# Nanobody edits against a nuclear transport factor 2 family protein

The target is a nuclear transport factor 2 family protein from Herbidospora: MDFIELTERAWKANREGDASFYDAYLTDDPVAISPWGVETDRAAILRTFAENENPYTRTDQSEHRVVRLSDTSVVHTARVEIDSERGTMVVHATTTMVLDSSGAWRAAVFQITPVA

The starting nanobody, numbered sequentially rather than by an antibody scheme: EVQLVESGGGLVQPGGSLTLSCAASGFSISRYLMAWYRQAPGKKRELVAGIIVSGSPVYMDSVKGRFTISRDNAKNSVYLQMNSLRAEDTAVYYCAAALNFFPLTPDEFDYWGQGTLVTVSS

In silico complex, binder last:
Amino acid sequence: MDFIELTERAWKANREGDASFYDAYLTDDPVAISPWGVETDRAAILRTFAENENPYTRTDQSEHRVVRLSDTSVVHTARVEIDSERGTMVVHATTTMVLDSSGAWRAAVFQITPVA
Amino acid sequence: EVQLVESGGGLVQPGGSLTLSCAASGFSISRYLMAWYRQAPGKKRELVAGIIVSGSPVYMDSVKGRFTISRDNAKNSVYLQMNSLRAEDTAVYYCAAALNFFPLTPDEFDYWGQGTLVTVSS
Repeated sequence: MDFIELTERAWKANREGDASFYDAYLTDDPVAISPWGVETDRAAILRTFAENENPYTRTDQSEHRVVRLSDTSVVHTARVEIDSERGTMVVHATTTMVLDSSGAWRAAVFQITPVA
Repeated sequence: EVQLVESGGGLVQPGGSLTLSCAASGFSISRYLMAWYRQAPGKKRELVAGIIVSGSPVYMDSVKGRFTISRDNAKNSVYLQMNSLRAEDTAVYYCAAALNFFPLTPDEFDYWGQGTLVTVSS
């Protein structure tokens, strides 16, 4: 599995507001973490992608790392430069992915840390 | 028309208390991250407190233990209980709403109120 490619597809889906990609990609009990706290409401997480009125226009990943925890679990990290109509920012993003019983890799935990 | 309307500001002595209210119309806050920002004269607008959809609050360090944010989705309203007020709490306080569960800058908030003035002086 090319996990870097998978996360590239996820950021593209984020920019495009592709809620059906994220509905298939997120596990059933996802966790999203930001400076605002820990969001565990799956519907709230999906709404960010489907109903976002200020979508990102560019997301450039760099400094990729893939940490293989087991045959069925990996952690990807990257630096992400993000543009929107309202400005530019940089984050470090961590995605924990698991292999489900259908053979699909799905995101269980997503976390961002803004770069000061 | 979408509106956020703050109320409850006023003049109060140091050590006093105020409750700010933010009433939303034109949308349901139940799907939104809600926050209070403040801006003192000559300063940048700064985050005071926020509350995500799950109801978990976050506070800036200088207000922890003194301020409490809460939401009442049935009344479509958000509150800021401010206790042990200090002169440095003097500012215009703004209510804001974001559908994005991680707005990283104030510019990522979708809706803003017009503000309510809090003055803390002896």

All structures and changes in binding described here are computed predictions, and none has been checked by measurement.

## Phe102→Asp/Asp107→Ser/Phe109→Tyr

What happens when CDR3 takes Phe102→Asp/Asp107→Ser/Phe109→Tyr? The predicted effect is strongly negative, and the starting design remains the incumbent.

In the incumbent, Phe102 rests against the target's Ser34, Phe110 and Ile112. Binder residues Asp107 and Phe109 make backbone hydrogen bonds to target Arg86, and Phe109 also touches target Trp36. The mutant has no reliable modelled placement. A charge on a largely greasy patch is a plausible cause, though the three edits cannot be separated.

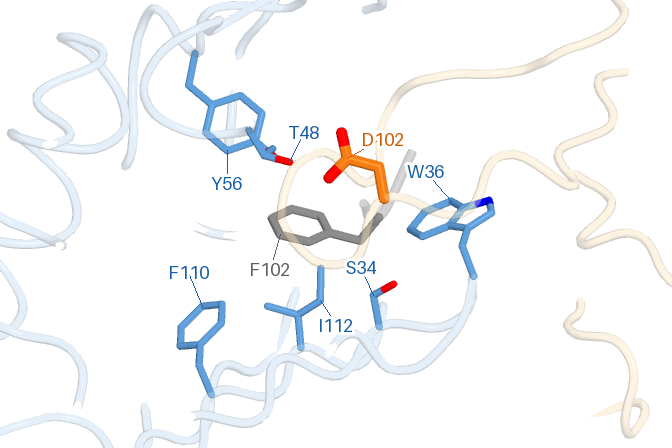
Phe102→Asp, with the old side chain gray, the new one orange and target residues, including Ser34, Phe110 and Ile112, blue. Throughout, dashed lines are the polar contacts of just the one model drawn; the description keeps to bonds found in a majority of the models.

## Ile52→Lys/Phe102→Val

How does Ile52→Lys/Phe102→Val fare, with one edit in CDR2 and one in CDR3? It comes out behind in the prediction.

The incumbent's Ile52 lies against target Trp36. Lysine brings a charge to that hydrophobic contact, while valine at 102 offers much less surface than a phenyl ring. Either could be costly, but the mutant's pose is too uncertain to show which contacts survive.

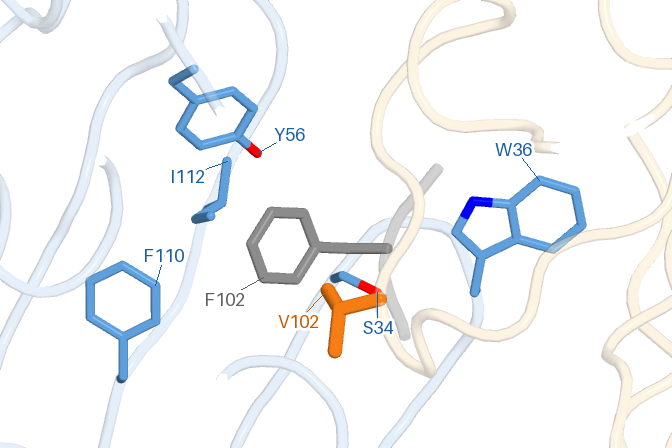
Phe102→Val beside target Ser34, Trp36, Phe110 and Ile112.

## Ile52→Phe/Asp107→Asn

And Ile52→Phe/Asp107→Asn, which adds a ring and removes a charge? The modelled interaction gets weaker.

The original side chains meet target Trp36 and Arg86 respectively, and their replacements cannot be placed with confidence. Phenylalanine may be the wrong shape for the space beside Trp36, or the lost negative charge near Arg86 may matter.

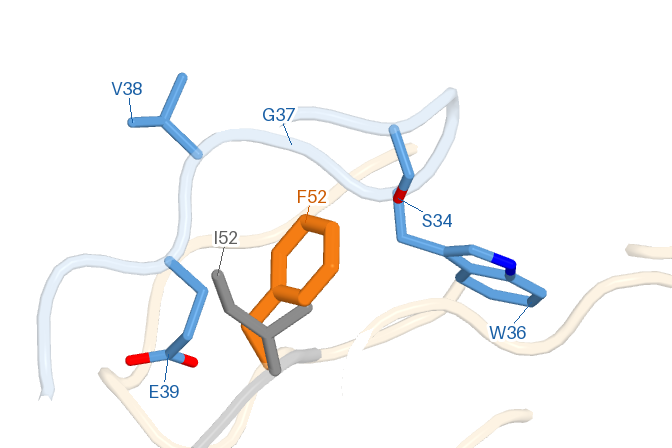
Ile52→Phe laid onto the earlier design's pose, near target Trp36, Gly37, Val38 and Glu39.

## Asp107→Glu

What does one extra methylene do in Asp107→Glu? The prediction is essentially unchanged, and the incumbent stays.

Glutamate keeps both the backbone hydrogen bond and the packing that aspartate has with target Arg86. With the same charge and the same contacts, the extra length seems to matter little.

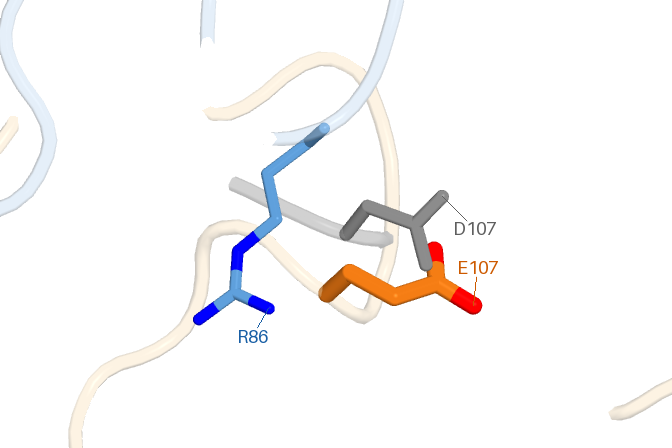
Asp107→Glu next to target Arg86.

## Leu99→Ile/Phe109→Ser/Asp110→Ser

Where does the CDR3 mutant Leu99→Ile/Phe109→Ser/Asp110→Ser land? It is inferior by the score.

In the incumbent, Leu99 touches target Glu51, Phe109 leans on target Trp36, and Asp110 sits near the like charge of target Glu53. Serine at 110 could ease that repulsion, but serine at 109 gives up an aromatic contact and isoleucine reshapes position 99. Without a dependable pose, the balance among these is conjecture.

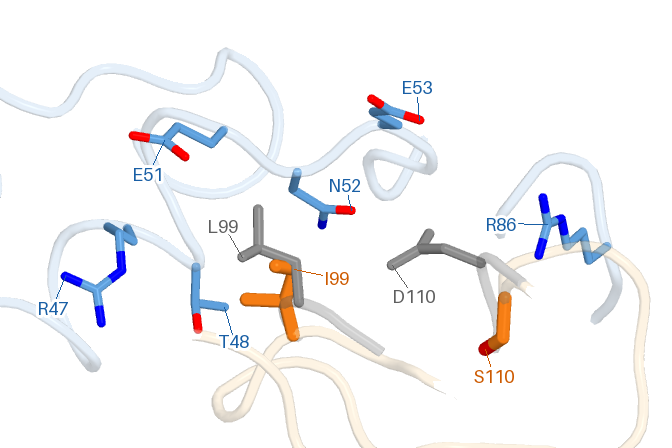
Leu99→Ile/Asp110→Ser laid onto the earlier design's pose, with target Arg47, Glu51, Glu53 and Arg86.

## Pro57→Thr/Asp107→Glu

What if the glutamate returns with a CDR2 partner, as Pro57→Thr/Asp107→Glu? This mutant comes out far ahead in the prediction and becomes the incumbent, carrying both edits forward.

Neither proline nor threonine at 57 holds a steady contact with the target, and Glu107 now only grazes target Arg86. The gains appear elsewhere: binder Ile52 reaches target Glu39, binder Val53 reaches target Asp41, and binder Phe101 reaches target Ile45.

Since Asp107→Glu alone changes little, the evidence points to Thr57, by itself or together with Glu107. Proline restricts the backbone, so replacing it may let CDR2 settle closer to the target.

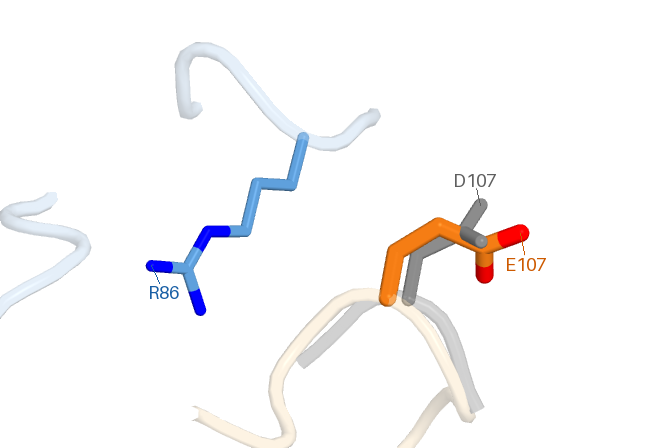
Asp107→Glu in this double mutant, shown with target Arg86.

## Ile52→Leu/Ser56→Met

How does CDR2 respond to Ile52→Leu/Ser56→Met? The modelled interaction gets much weaker.

The incumbent's Ile52 fits against target Trp36, Val38 and Glu39, while its Ser56 skims target Trp36, Gly37 and Val38. No trustworthy pose emerges for the mutant. Leucine branches at a different carbon and methionine is much longer than serine, so either could disturb a close fit along this stretch.

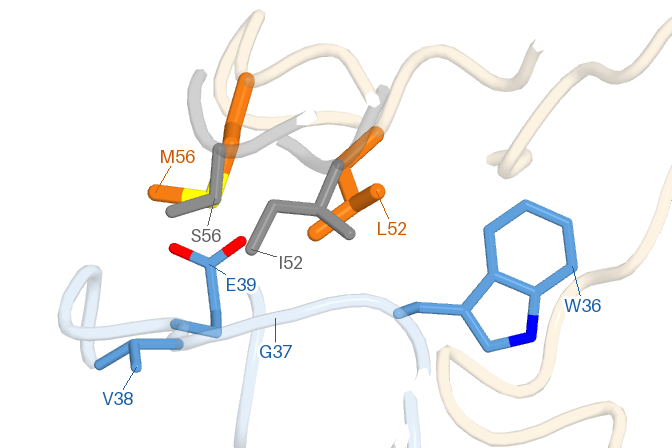
Ile52→Leu/Ser56→Met alongside target Trp36, Gly37, Val38 and Glu39.

## Phe102→Leu

What follows when Phe102→Leu trades an aromatic side chain for an aliphatic one? The predicted effect is large and negative.

Phenylalanine touches target Ser34 and Ile112, whereas leucine keeps only Ile112. Its neighbors in CDR3 also let go of target Thr48, with Asn100 losing its packing and Phe101 its backbone hydrogen bond. This single edit suggests that the ring both covers its own patch and braces the loop around it.

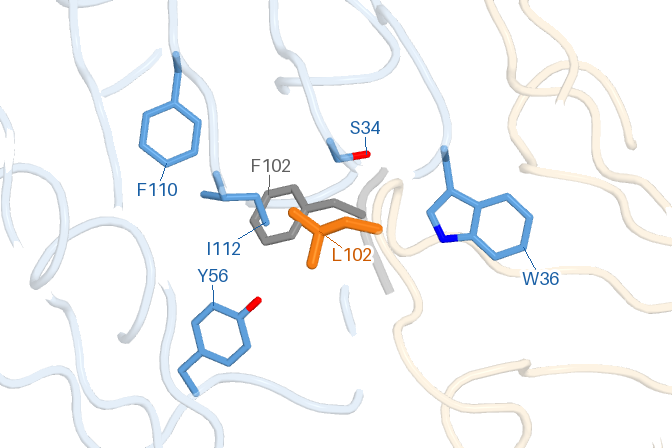
Phe102→Leu among target Ser34, Trp36, Phe110 and Ile112.

## Val53→Leu/Phe101→Leu/Pro103→Val

Which way do the hydrophobic exchanges Val53→Leu/Phe101→Leu/Pro103→Val move the design? The modelled interaction gets stronger, and all three pass into the new incumbent.

Binder Phe101 lies against target Ala32, Glu39, Ile45 and Thr48. The smaller Leu101 rests on target Glu39 and Ala44, keeps the backbone hydrogen bond to Thr48 and adds one to Ser34. Val103 preserves proline's packing and backbone bond with target Trp36. Nearby, binder Phe102 gains target Thr48 and Phe49, and binder Asn100 gives up Thr48 but hydrogen bonds to target Tyr56.

CDR2 loosens, however. Leu53 lacks valine's backbone bond to target Glu39, and Ile52 loses that residue too. A better seated CDR3 may outweigh these losses, though no single edit can take the credit.

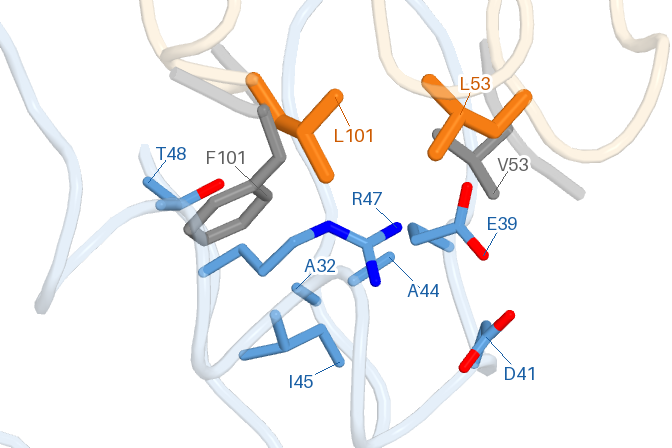
Val53→Leu/Phe101→Leu with target Ala32, Glu39, Asp41, Ala44 and Thr48.

## Phe102→His

What does a polar ring do in Phe102→His? The mutant falls behind the incumbent in the prediction.

Histidine retains target Thr48, Phe49, Phe110 and Ile112 but loses Ala32 and Ser34, and binder Leu104 slips off target Ile112. The smaller, more polar ring probably covers this mostly hydrophobic surface less well.

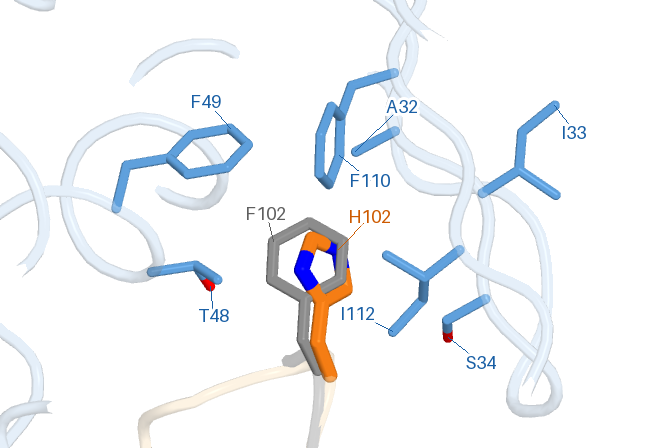
Phe102→His surrounded by target Ala32, Ser34, Thr48, Phe49, Phe110 and Ile112.

## Leu53→Glu/Val103→Trp/Leu104→Tyr

What comes of adding an acid and two aromatics through Leu53→Glu/Val103→Trp/Leu104→Tyr? By the score, the result is far inferior.

Where Leu53 makes only light contact, Glu53 forms a salt bridge with target Arg47, but it also approaches the target's acidic Glu39 and Asp41. Trp103 keeps the backbone bond to target Trp36 while its packing shifts to target Tyr56, Ser84 and Met89. Tyr104 lacks leucine's contact with target Ile112, and binder Glu108 leaves Met89. Charge repulsion and excess bulk are both plausible costs.

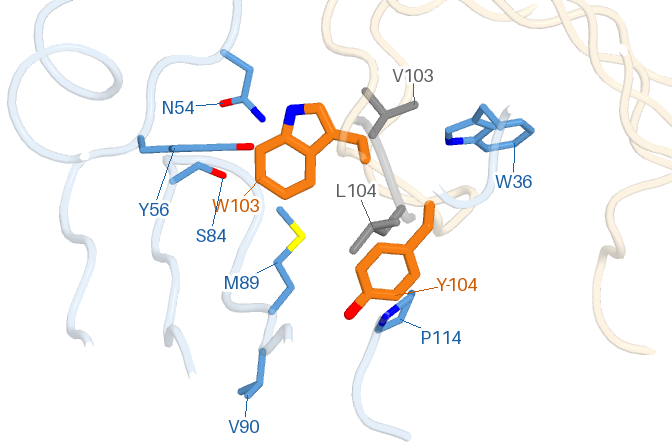
Val103→Trp/Leu104→Tyr near target Trp36, Tyr56, Ser84, Met89 and Pro114.

## Ile52→Gln/Val58→Phe/Leu104→Tyr

How about the same tyrosine with two CDR2 edits, in Ile52→Gln/Val58→Phe/Leu104→Tyr? The prediction puts it far behind.

The incumbent's Ile52 and Val58 both press on target Trp36, and its Leu104 sits among target Pro35, Met89, Ile112 and Pro114. The edits add polarity or bulk at each of these nonpolar contacts, which may spoil their fit. The mutant's own contacts are too uncertain to read.

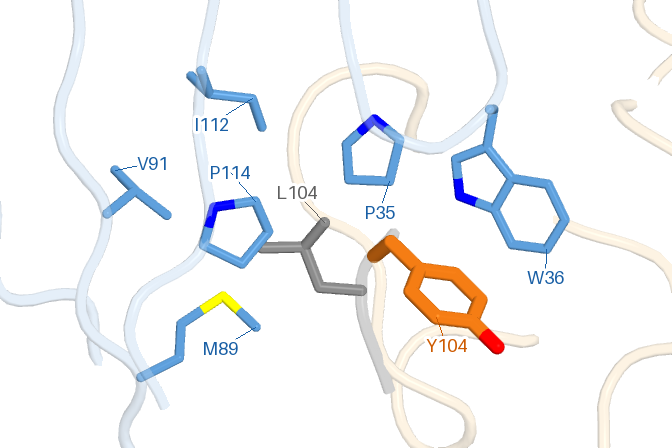
Leu104→Tyr with target Pro35, Met89, Ile112 and Pro114.

## Leu33→Asp/Leu99→Gln/Leu104→His

Suppose three leucines turn polar, as in Leu33→Asp/Leu99→Gln/Leu104→His: what then? The modelled interaction weakens sharply.

Leu33 in CDR1 is another partner of target Trp36, while binder Leu99 meets target Glu51 and binder Leu104 covers the patch around target Met89. The mutant finds no convincing placement. Burying aspartate against tryptophan would be expected to carry a desolvation cost, although the other edits may contribute.

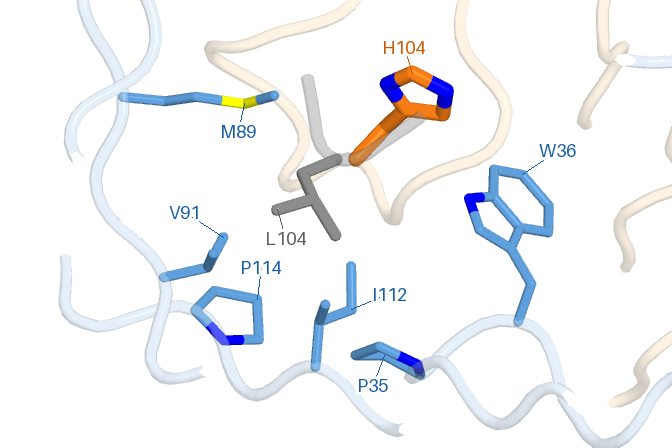
Leu104→His beside target Pro35, Met89, Val91, Ile112 and Pro114.

## Leu53→Val

What happens when Leu53→Val restores the starting residue at this CDR2 position? The predicted effect is positive, and the mutant takes over as incumbent.

Leucine only brushes target Glu39, Ala44 and Arg47. Valine recovers the backbone hydrogen bond to Glu39 and nestles against target Asp41 and Ala44. Binder Ile52 regains target Val38 and Glu39, and binder Tyr32 hydrogen bonds to target Glu53, although binder Leu104 and Glu108 lose target Ile112 and Met89 respectively.

The shorter side chain probably lets the backbones approach. It also appears that the earlier triple mutant advanced despite Leu53, so a winning combination can conceal a costly edit.

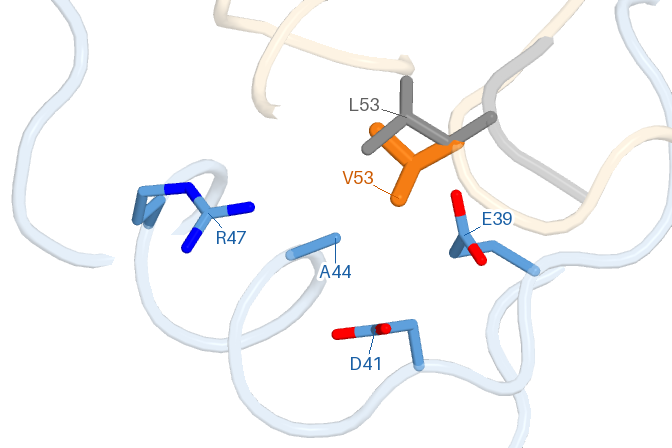
Leu53→Val with target Glu39, Asp41, Ala44 and Arg47.

## Ala35→Tyr

What does Ala35→Tyr do at the end of CDR1? It leaves the design far inferior by the score.

The methyl group of binder Ala35 sits against target Trp36, which several other binder side chains also surround. The tyrosine mutant cannot be positioned with any certainty. A likely reading is that its ring claims space the tryptophan needs.

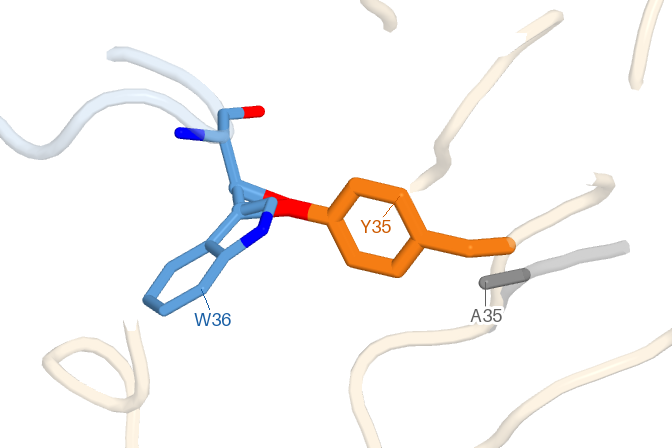
Ala35→Tyr next to target Trp36.

## Val53→Trp

How does the largest side chain fare in Val53→Trp? The predicted effect is strongly negative.

Tryptophan touches target Glu39 and Ala44 and even hydrogen bonds to Glu39, but valine's backbone bond and its contact with target Asp41 are gone. Binder Ile52 loses its packing against Glu39, Ser54 loses a hydrogen bond to it, and Tyr32 loses its bond to target Glu53. As with leucine, extra bulk seems to hold CDR2 away from the target strand.

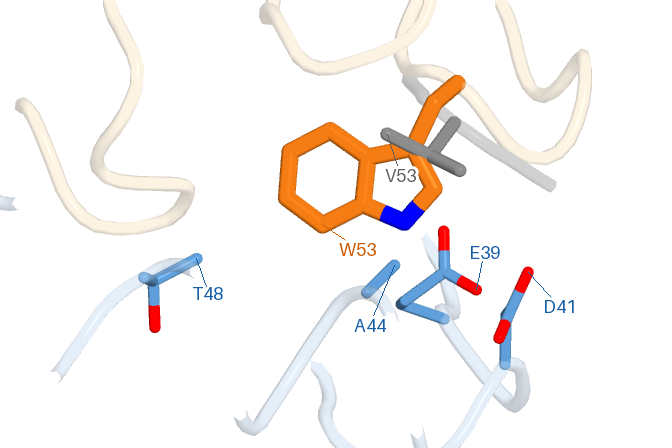
Val53→Trp among target Glu39, Asp41, Ala44 and Thr48.

## Leu99→Phe/Leu104→Tyr

What if two CDR3 leucines become aromatic, through Leu99→Phe/Leu104→Tyr? The mutant comes out far behind in the prediction.

Phe99 keeps target Arg47 and Glu51 and adds Glu53, but forfeits leucine's backbone hydrogen bond to target Thr48. Tyr104 holds target Met89 and Pro114 while losing Pro35. Binder Glu108 regains Met89, yet binder Ser54 loses a hydrogen bond to target Glu39 and binder Asp110 its packing with Glu53. Every mutant containing Tyr104 fares badly, which casts suspicion on it, but that edit is never tested alone.

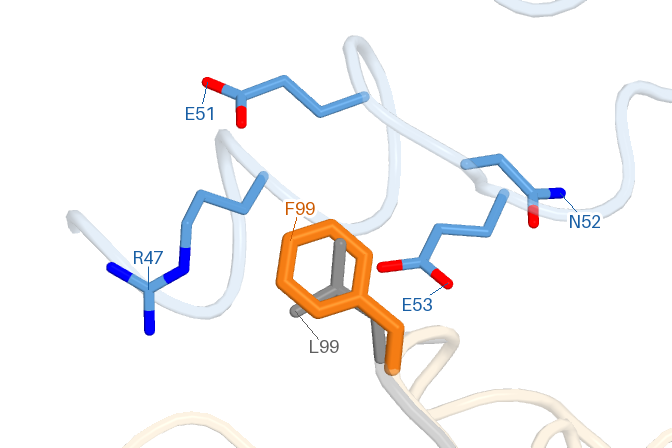
Leu99→Phe near target Arg47, Glu51, Asn52 and Glu53.

## Pro57→Thr/Phe101→Leu/Pro103→Val/Asp107→Glu

The best design overall is the incumbent left by Leu53→Val. It differs from the start by Pro57→Thr/Phe101→Leu/Pro103→Val/Asp107→Glu, comes out far ahead of it in the prediction, and has a confidently modelled interface.

Its sequence is: EVQLVESGGGLVQPGGSLTLSCAASGFSISRYLMAWYRQAPGKKRELVAGIIVSGSTVYMDSVKGRFTISRDNAKNSVYLQMNSLRAEDTAVYYCAAALNLFVLTPEEFDYWGQGTLVTVSS

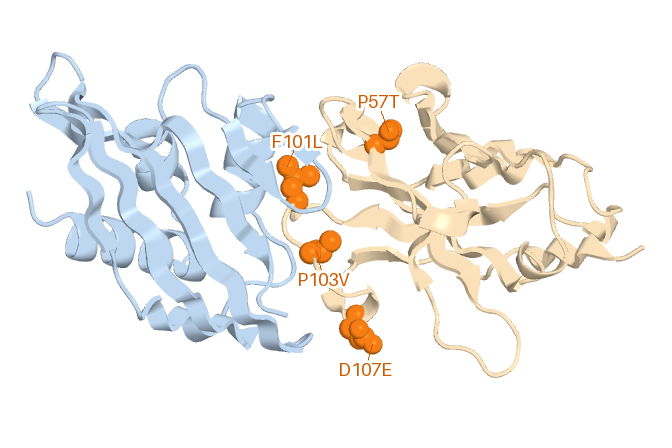
The whole final complex, with the target pale blue, the binder pale orange and the side chains that differ from the start as orange spheres.

So what does this target want from a binder? The predictions favor a close hydrophobic cradle for target Trp36, built from binder Leu33, Ala35, framework Leu47, Ile52, Val58, Val103 and Phe109. Position 35 does much better with alanine than with tyrosine, and every mutant that replaces Ile52 falls behind, though always alongside other edits.

In CDR3, they favor phenylalanine at 102, ahead of leucine or histidine, against target Ser34, Thr48, Phe49, Phe110 and Ile112. Around it, the preferred design has aliphatic residues at 99, 101, 103 and 104, and the loop makes backbone hydrogen bonds to target Ser34, Trp36, Thr48 and Arg86. Either acid appears acceptable at 107. In CDR2, they favor compact valine at 53, with its backbone bond to target Glu39, and threonine over proline at 57, apparently an indirect effect.

The changes to avoid, by these predictions, are large rings at 35 or 53, loss of the phenyl ring at 102, and combinations that bring charge, polarity or bulk into the Trp36 cradle or position 104.